Q: The target is an F-box associated domain-containing protein from Brassicaceae: MDTDWPWFSYAVIDNLLCNYIEGGFRWYDTNARVWKGLKGVKGLPKFPRYIARLADYGGKMAVFWERVLASTGFKDKMILCAVIALERRNSEEIWGKVEWHDTVLTVSKSCRVDYALATTV

The starting nanobody is: QVQLVESGGALVQPGGSLRLSCAASGFTLSYFVVRWYRQAPGKEREWVAGMDLLDGATSYEDSVKGRFTISRDDARNTVYLQMNSLKPEDTAVYYCNVLGRREYWGQGTQVTVSS

The predicted pose of the binder on its target:
């Protein structure tokens, strides 16, 4: 039985290296050479332990994740997206503002978000 | 090491009750969808019930609605299937299934309903 390890979701967004690990969005401070948490992110629905993908969306962070639909007996899934604007407030802090989130696709359980991203972004 | 262990299967009389447990180790269930399946001899494995532990949403196969209830105990990292008003046609091996990055299955627990 395979372990359910977190896997890294990384993207470069407006020249910032970002990731999502277990409920946290982070950015890499190249001067300090450390990962820092994104501040101010709120208004998002609960995510699973890991997301499907981060992507650059016109200099904003697009976050994609999946939910399996209870109404279908957990046979179908939704692909959801959130768009987060990034704002540097000082040399130590980058803040995220959720601009919107929505279901962008409903598909069979076997469909992967990476395939869907190849057709939309 | 990730494991799912079902327990609580037994021989019971029609009309009786059982509670099955699915205990997880090596990861925390609370982010995932947990499903119960069953397989009678010579039949395909069929879905019985599920709970999305992220928001508590549940769904049940029509033949078990009103008789079976799925519940959780986050402190014990365990999901339960309470089975009431058991019928001979509920006889099967019951499997716990967890949807993470991939599907994880337990080894199954035998439920036998016989007079």
């Amino acid at each position: 039985m395979d372990t359910d390890w977190p896997w890294f979701s990384y993207a470069v967004i407006d020249n910032l290296l970002c990731n999502y690990i277990e409920g946290g969005f982070r950015w890499y401070d190249t001067n300090a050479r450390v990962w820092k948490g994104l501040k101010g992110v709120k208004g998002l629905p609960k995510f699973p332990r890991y997301i499907a993908r981060l992507a650059d969306y016109g200099g904003k962070m697009a976050v994609f994740w999946e939910r399996v639909l209870a109404s279908t007996g957990f046979k179908d899934k939704m692909i959801l997206c959130a768009v987060i604007a990034l704002e540097r407030r000082n040399s130590e802090e980058i803040w995220g503002k959720v601009e919107w989130h929505d279901t962008v696709l409903t598909v069979s359980k076997s469909c992967r978000v990476d395939y869907a991203l190849a057709t939309t972004v | 090491q990730v494991q799912l262990v079902e327990s609580g299967g037994a021989l019971v009389q029609p009309g009786g009750s059982l509670r099955l447990s699915c205990a997880a180790s090596g990861f925390t269930l609370s982010y995932f969808v947990v499903r119960w399946y069953r397989q009678a001899p010579g039949k395909e494995r069929e879905w019985v019930a599920g709970m999305d532990l992220l928001d508590g949403a549940t769904s049940y196969e029509d033949s078990v609605k009103g008789r079976f209830t799925i519940s959780r105990d986050d402190a014990r990292n365990t999901v339960y299937l309470q089975m009431n008003s058991l019928k001979p046609e509920d006889t099967a091996v019951y499997y716990c299934n967890v949807l993470g990055r991939r599907e994880y299955w337990g080894q199954g627990t035998q439920v036998t309903v016989s007079s």

A: Every structure and binding change discussed here is a computer prediction, not an experimental observation.

Q: Numbering sequentially along each chain, is the R35K/D52F/S59T nanobody predicted to bind more tightly than the starting one?

A: No, less tightly. Originally, binder Asp52 forms a salt bridge with target Arg67, while binder Arg35 and Ser59 hydrogen-bond to the target backbone at Phe74 and Ala70, respectively. The variant cannot be placed reliably, so losing the salt bridge is only a possible cause. The start remains the working design.

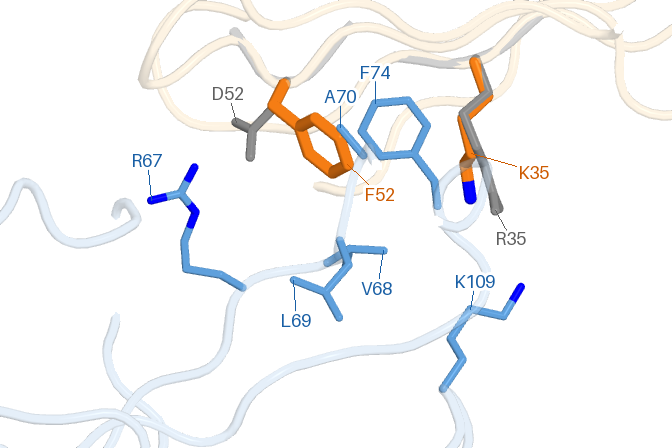
D52F and R35K are laid onto the earlier pose near target Arg67, Phe74 and Lys109, with old side chains gray, new ones orange and target residues blue. Only one of the repeated predictions is pictured each time, with dashes for its possible hydrogen bonds; the text counts only contacts that most of the models share.

Q: Is Y31I/D55G/Y104F bad news for predicted binding?

A: Yes, it is, and the edits are dropped. Beforehand, binder Tyr31 rests on target Arg49, binder Asp55 pairs with target Arg67, and binder Tyr104 lies against target Asp4. The new arrangement is uncertain, though glycine cannot supply the charge that suits an arginine partner.

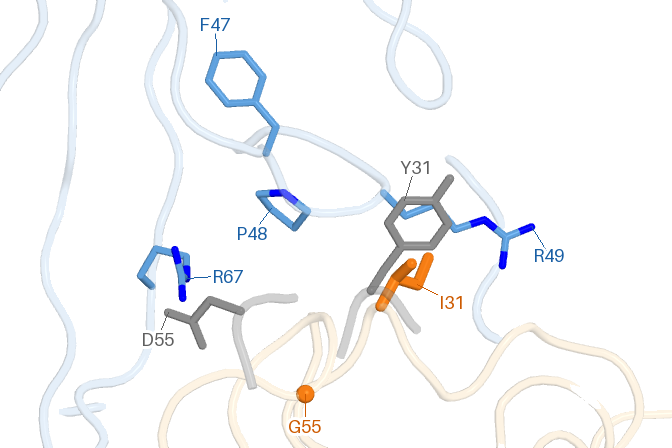
Y31I and D55G are overlaid on the earlier pose beside target Arg49 and Arg67.

Q: Is modelled binding gained or reduced with Y31D/G100A?

A: Gained, and this becomes the working design. In CDR1, Asp31 keeps tyrosine's packing on target Arg49 and adds a salt bridge and a hydrogen bond to its backbone. Binder Gly100 grazes target Tyr50, whereas Ala100 has no stable contact. Binder Thr28 also gains a backbone hydrogen bond with target Arg49, and binder Arg101 meets target Pro6. Asp31 looks the likelier contributor, but this step does not separate the edits.

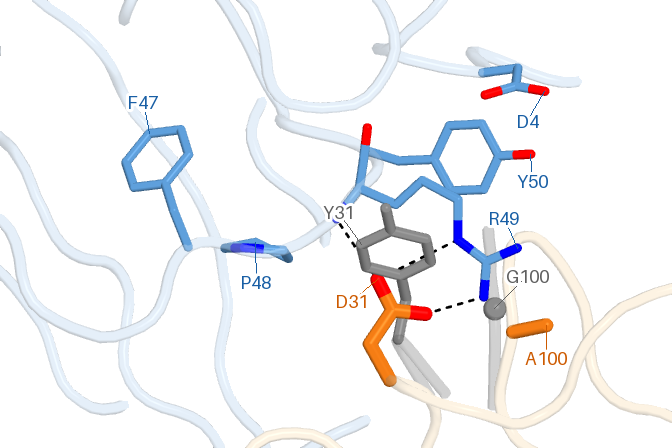
Y31D and G100A appear with target Arg49 and Tyr50.

Q: What is the computed consequence of R102S?

A: Essentially unaltered binding, so the edit is not kept. Arg102 in CDR3 forms a salt bridge with target Asp2, while serine finds no lasting partner. Binder Leu99 also leaves target Val68, suggesting that neither contact matters much.

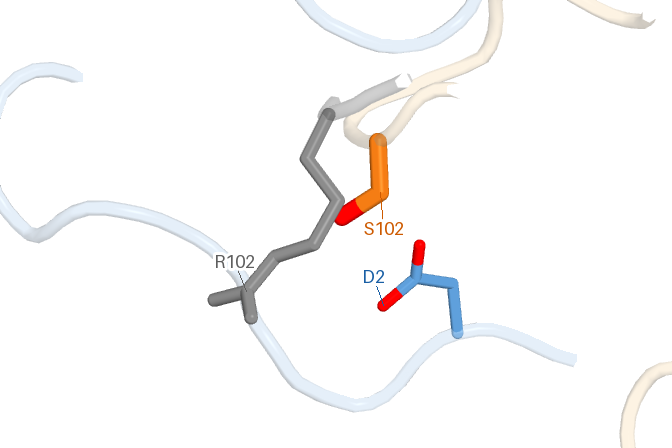
R102S is shown with target Asp2.

Q: Is D31L predicted to improve on the working design?

A: No, it is a large setback, with no dependable binding pose. Leucine is close to aspartate in size, but its side chain offers target Arg49 neither charge nor hydrogen bonding, which plausibly explains the loss. Binder Asp31 stays.

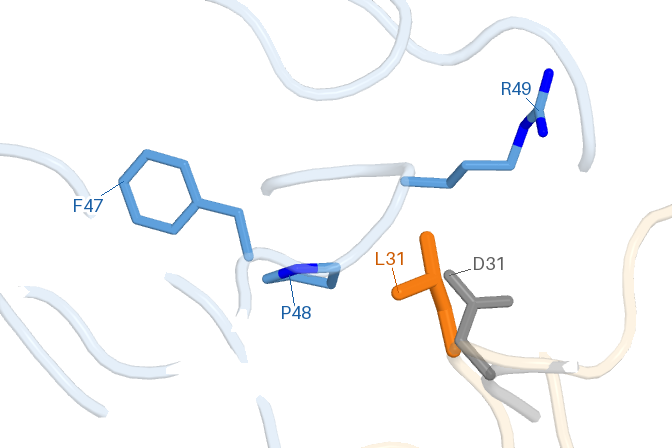
D31L is shown beside target Phe47, Pro48 and Arg49.

Q: What is the expected affinity change for M51L?

A: None to speak of. Both side chains at this CDR2 position only brush target Phe74, so it seems peripheral. Binder Arg35 loses its packing on that ring without evident cost, and methionine is retained.

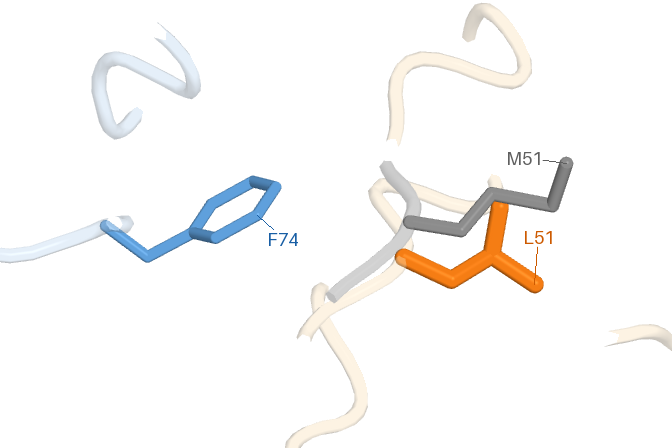
M51L appears with target Phe74.

Q: Does the D31W variant bind more tightly in the model?

A: No, about as tightly, so binder Asp31 remains. Tryptophan gives up the polar bonds to target Arg49 but spreads across target Glu22, Pro48 and Arg49. The contacts from binder Thr28 to target Arg49 and binder Arg101 to target Pro6 also go. Broader packing may compensate in a way that the smaller leucine and tyrosine cannot.

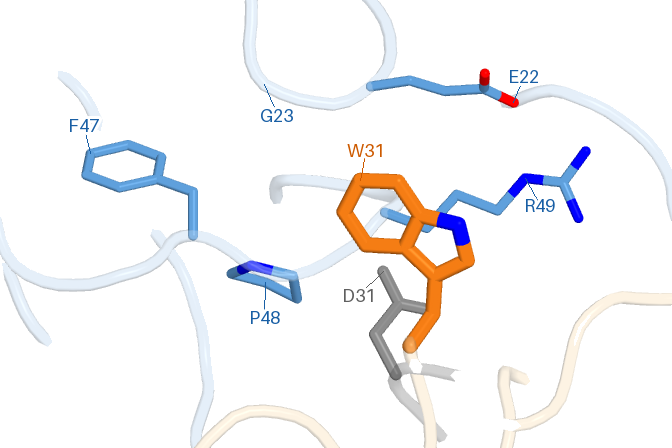
D31W is drawn with target Glu22, Pro48 and Arg49.

Q: Is D52F/L99D expected to hurt binding?

A: Yes, badly, and it is discarded. The edits remove binder Asp52's charge beside target Arg67 and put an acid where binder Leu99 touches the nonpolar target Val68. Either could be costly, but there is no trustworthy pose to tell which.

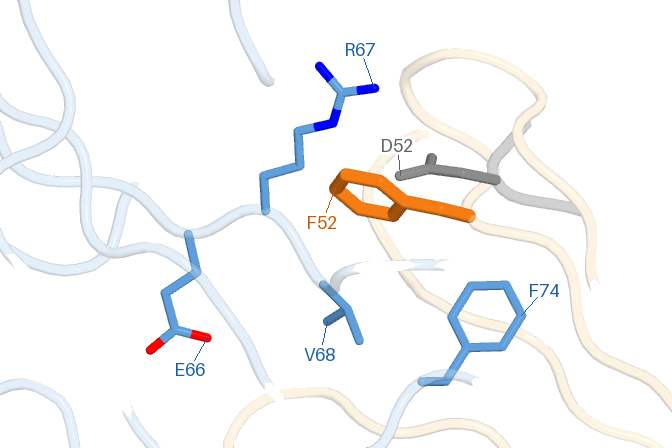
D52F is shown near target Arg67, Val68 and Phe74.

Q: Does predicted binding rise or fall with S30K/T58I?

A: Neither, and the working design stands. Binder Ser30 skims target Arg49, and Lys30 makes a backbone hydrogen bond to it, but binder Asp31 loses its own hydrogen bond and packing there. Binder Ile58 lacks threonine's faint contact with target Ala70. The gains and losses may cancel.

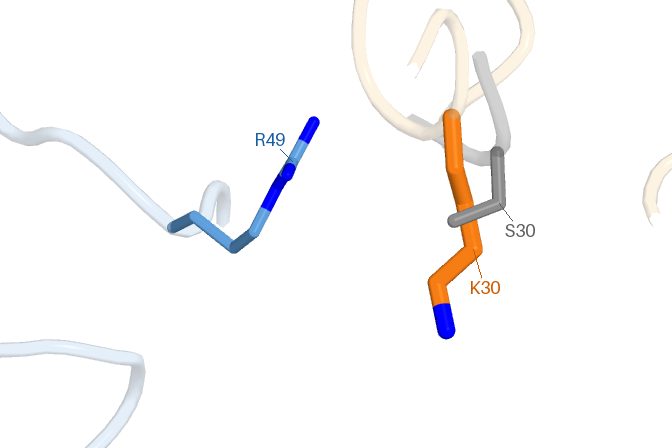
S30K appears beside target Arg49.

Q: Sum up the modelled effect of D52W/L54Y/D55T.

A: Greatly reduced binding, so nothing carries forward. In the working design, CDR2 holds target Arg67 through both Asp52 and Asp55, while its Leu54 fits against target Lys46, Phe47 and Arg67. Removing both acids and adding bulky rings probably disrupts that patch, although the variant's placement is unresolved.

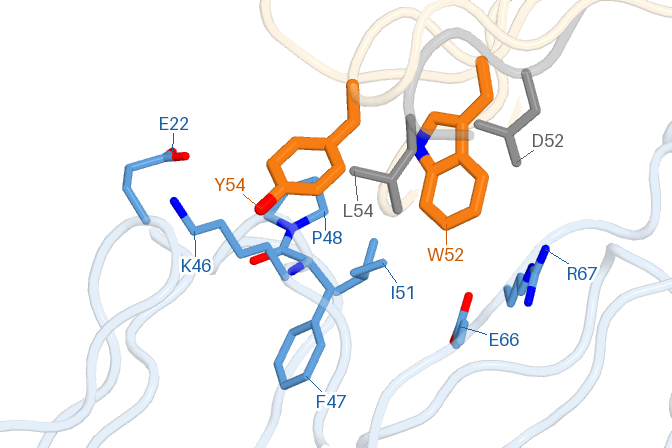
L54Y and D52W are drawn with target Lys46, Phe47 and Arg67.

Q: Is R35F a predicted improvement?

A: Yes, and it joins the working design. Binder Arg35 lies against target Phe74 but puts a positive charge near target Lys109. Phenylalanine keeps the packing, now between aromatic side chains, and presumably relieves the repulsion. The gain comes despite binder Leu99 and Arg101 losing contact with target Val68 and Pro6, respectively.

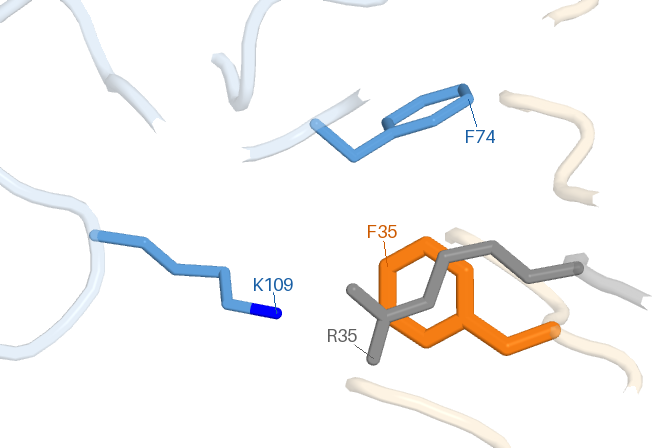
R35F is shown with target Phe74 and Lys109.

Q: How is affinity expected to change with F32L/G56D/R102S?

A: It increases, and all three edits are kept. Binder Phe32 touches target Arg49 and Tyr50, while Leu32 touches only the arginine. Binder position 56 has no stable contact either way, and binder Ser102 lacks arginine's glancing contacts with target Asp2 and Trp7. Binder Ser59 gains packing on target Ala70, but the contacts do not clearly explain the improvement.

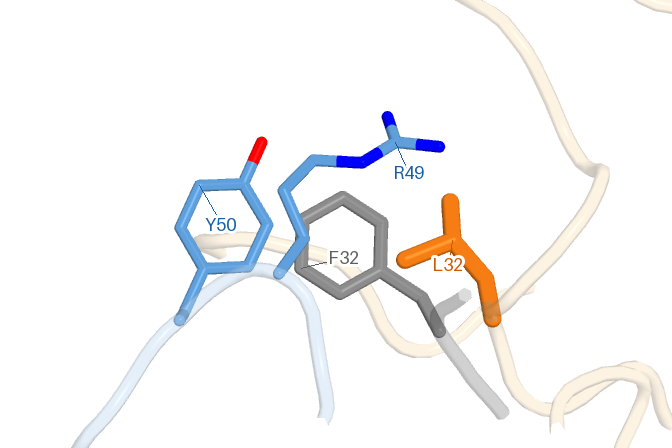
F32L appears with target Arg49 and Tyr50.

Q: Is the D31L/L54G variant computed to bind more tightly?

A: No, far less tightly, and it is set aside. Binder Leu31 still touches target Arg49, but without aspartate's polar bonds. Binder Gly54 makes a backbone hydrogen bond to target Lys46 in place of leucine's packing across target Lys46, Phe47, Pro48 and Arg67. Binder Trp47 and Ser59 also lose packing on target Phe74 and Ala70, respectively. Two anchors seem to weaken together.

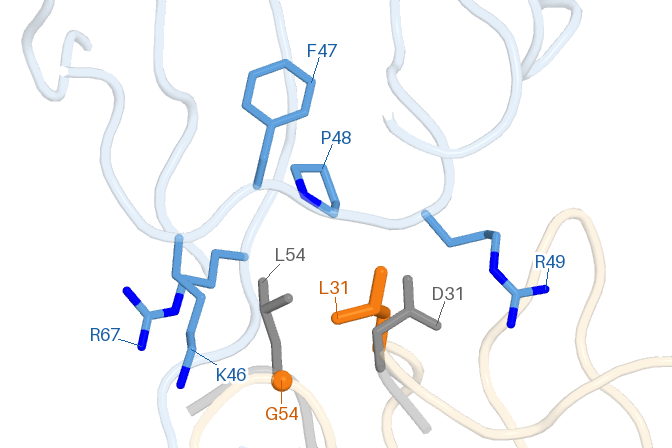
D31L and L54G are shown with target Lys46, Arg49 and Arg67.

Q: Is L32R/L54P bad for modelled binding?

A: Yes, very bad, and no convincing pose emerges, so both leucines stay. Binder Leu32 lies on target Arg49, where another arginine could be repelled. Proline could bend CDR2 and sacrifice binder Leu54's packing around target Pro48 and Arg67.

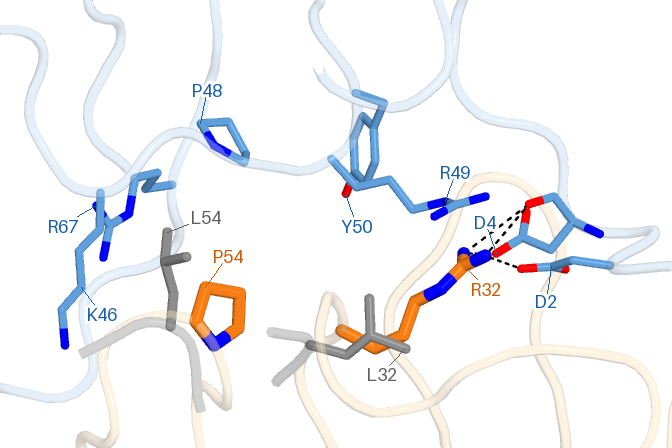
L32R and L54P appear with target Pro48, Arg49, Tyr50 and Arg67.

Q: Is binding predicted to be gained or reduced with L29F/F35N?

A: Reduced, so neither is adopted. Binder Asn35 hardly reaches target Phe74, against which binder Phe35 packs, and a small polar group probably suits that ring less well. Binder Phe29 loses leucine's light touch on target Arg49, and binder Leu32 loses its packing there too. New packing between binder Asp52 and target Phe74 apparently cannot compensate.

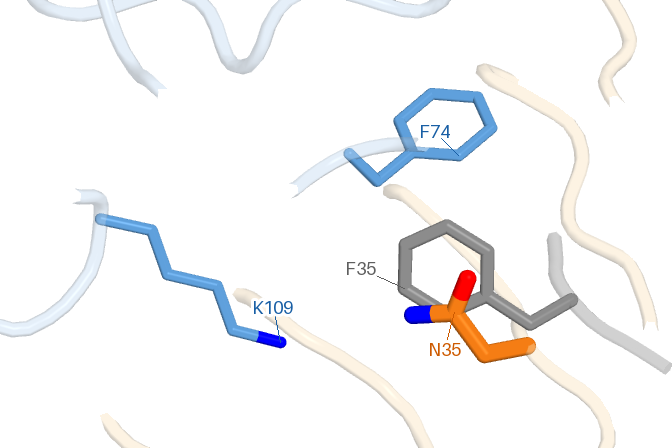
F35N is drawn beside target Phe74 and Lys109.

Q: What does D55S do to computed binding?

A: It reduces it, so binder Asp55 stays. Serine loses the salt bridge to target Arg67 and makes no steady contact. Binder Asp31 trades its hydrogen bond to target Arg49 for a backbone one with target Arg67, while binder Leu54 and Ser59 lose packing on target Phe47 and Ala70, respectively. This single edit suggests that the salt bridge matters.

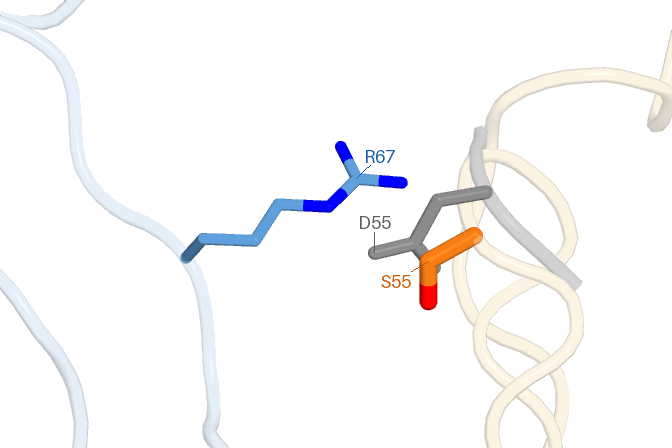
D55S is shown with target Arg67.

Q: Is D55E expected to improve on the working design?

A: No, it is a setback and is not kept. Glutamate preserves the charge but only grazes target Lys46 and Arg67, without the salt bridge. Binder Asp52 gains packing on target Phe74 and binder Leu54 a backbone hydrogen bond to target Lys46, but binder Leu32 leaves target Arg49. Side-chain length appears to matter as well as charge.

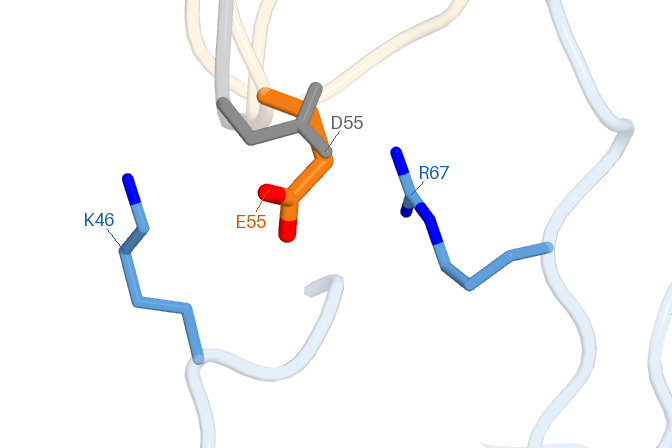
D55E appears with target Lys46 and Arg67.

Q: What affinity change is predicted for L54I/S59F?

A: A large decrease, and the working design is unchanged. Isoleucine branches nearer the backbone and may fit poorly where binder Leu54 meets target Phe47 and Pro48. Phenylalanine cannot reproduce binder Ser59's hydrogen bond to the backbone of target Ala70 and may crowd it. Without a reliable pose, both explanations are tentative.

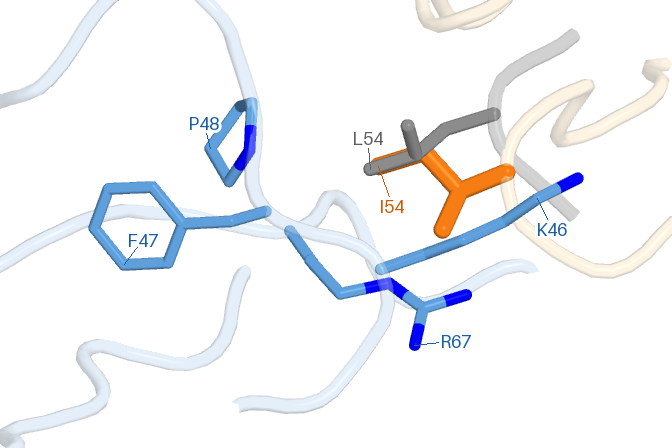
L54I is drawn with target Lys46, Phe47, Pro48 and Arg67.

Q: Does D31Y/F35R/A57S give tighter binding in the model?

A: No, much weaker binding, with no well-defined pose, so it is dropped. It removes binder Asp31's salt bridge to target Arg49 and replaces binder Phe35, on target Phe74, with a positive residue near target Lys109. These reversions are plausible causes, though the edit to binder Ala57, which skims target Ala70 and Phe74, may contribute.

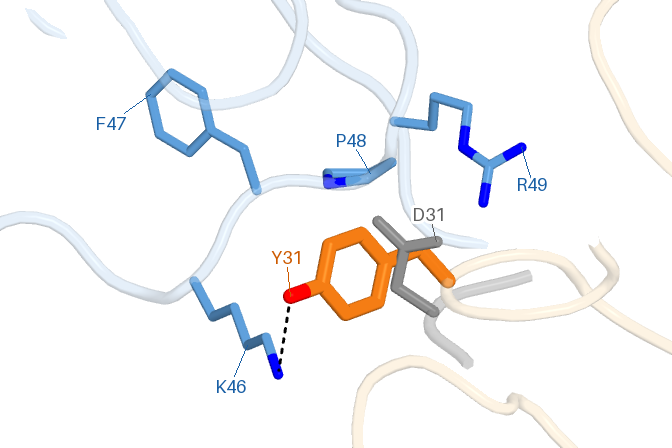
D31Y is shown near target Pro48 and Arg49.

Q: Which design comes out best overall?

A: The one carrying Y31D/F32L/R35F/G56D/G100A/R102S. It is predicted to bind far better than the start, with moderate confidence in its interface. Its sequence is: QVQLVESGGALVQPGGSLRLSCAASGFTLSDLVVFWYRQAPGKEREWVAGMDLLDDATSYEDSVKGRFTISRDDARNTVYLQMNSLKPEDTAVYYCNVLARSEYWGQGTQVTVSS

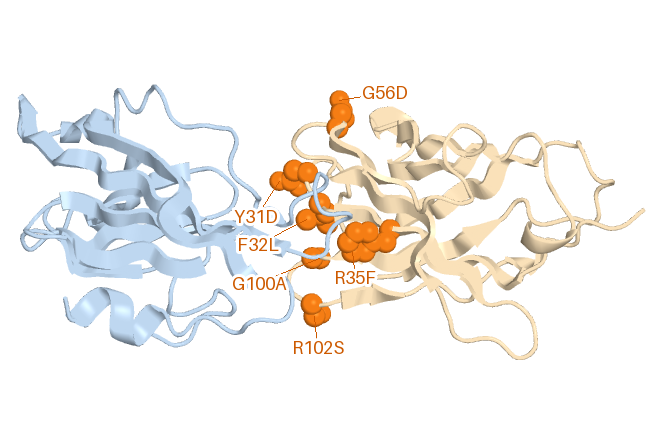
The final complex shows the target in pale blue and the binder in pale orange, with side chains that differ from the start as orange spheres.

Q: What does this target want from a binder?

A: The predictions favor short acids facing its arginines: binder Asp31 at target Arg49, and binder Asp52 and Asp55 at target Arg67. Tryptophan serves about as well at 31. They also favor binder Leu54 against target Lys46 through Pro48, a nonpolar cluster of binder Val33, Phe35 and Trp47 around target Phe74, and the small hydrogen-bonding binder Ser59 at target Ala70. The evidence for binder positions 52, 54 and 59 comes from combined edits, and for 33 and 47 from contacts alone.

On the binder, the predictions argue against leucine at 31, arginine or probably asparagine at 35, and serine or even glutamate at 55. They also suggest avoiding bulky rings at 52 and leaving Leu54 in place.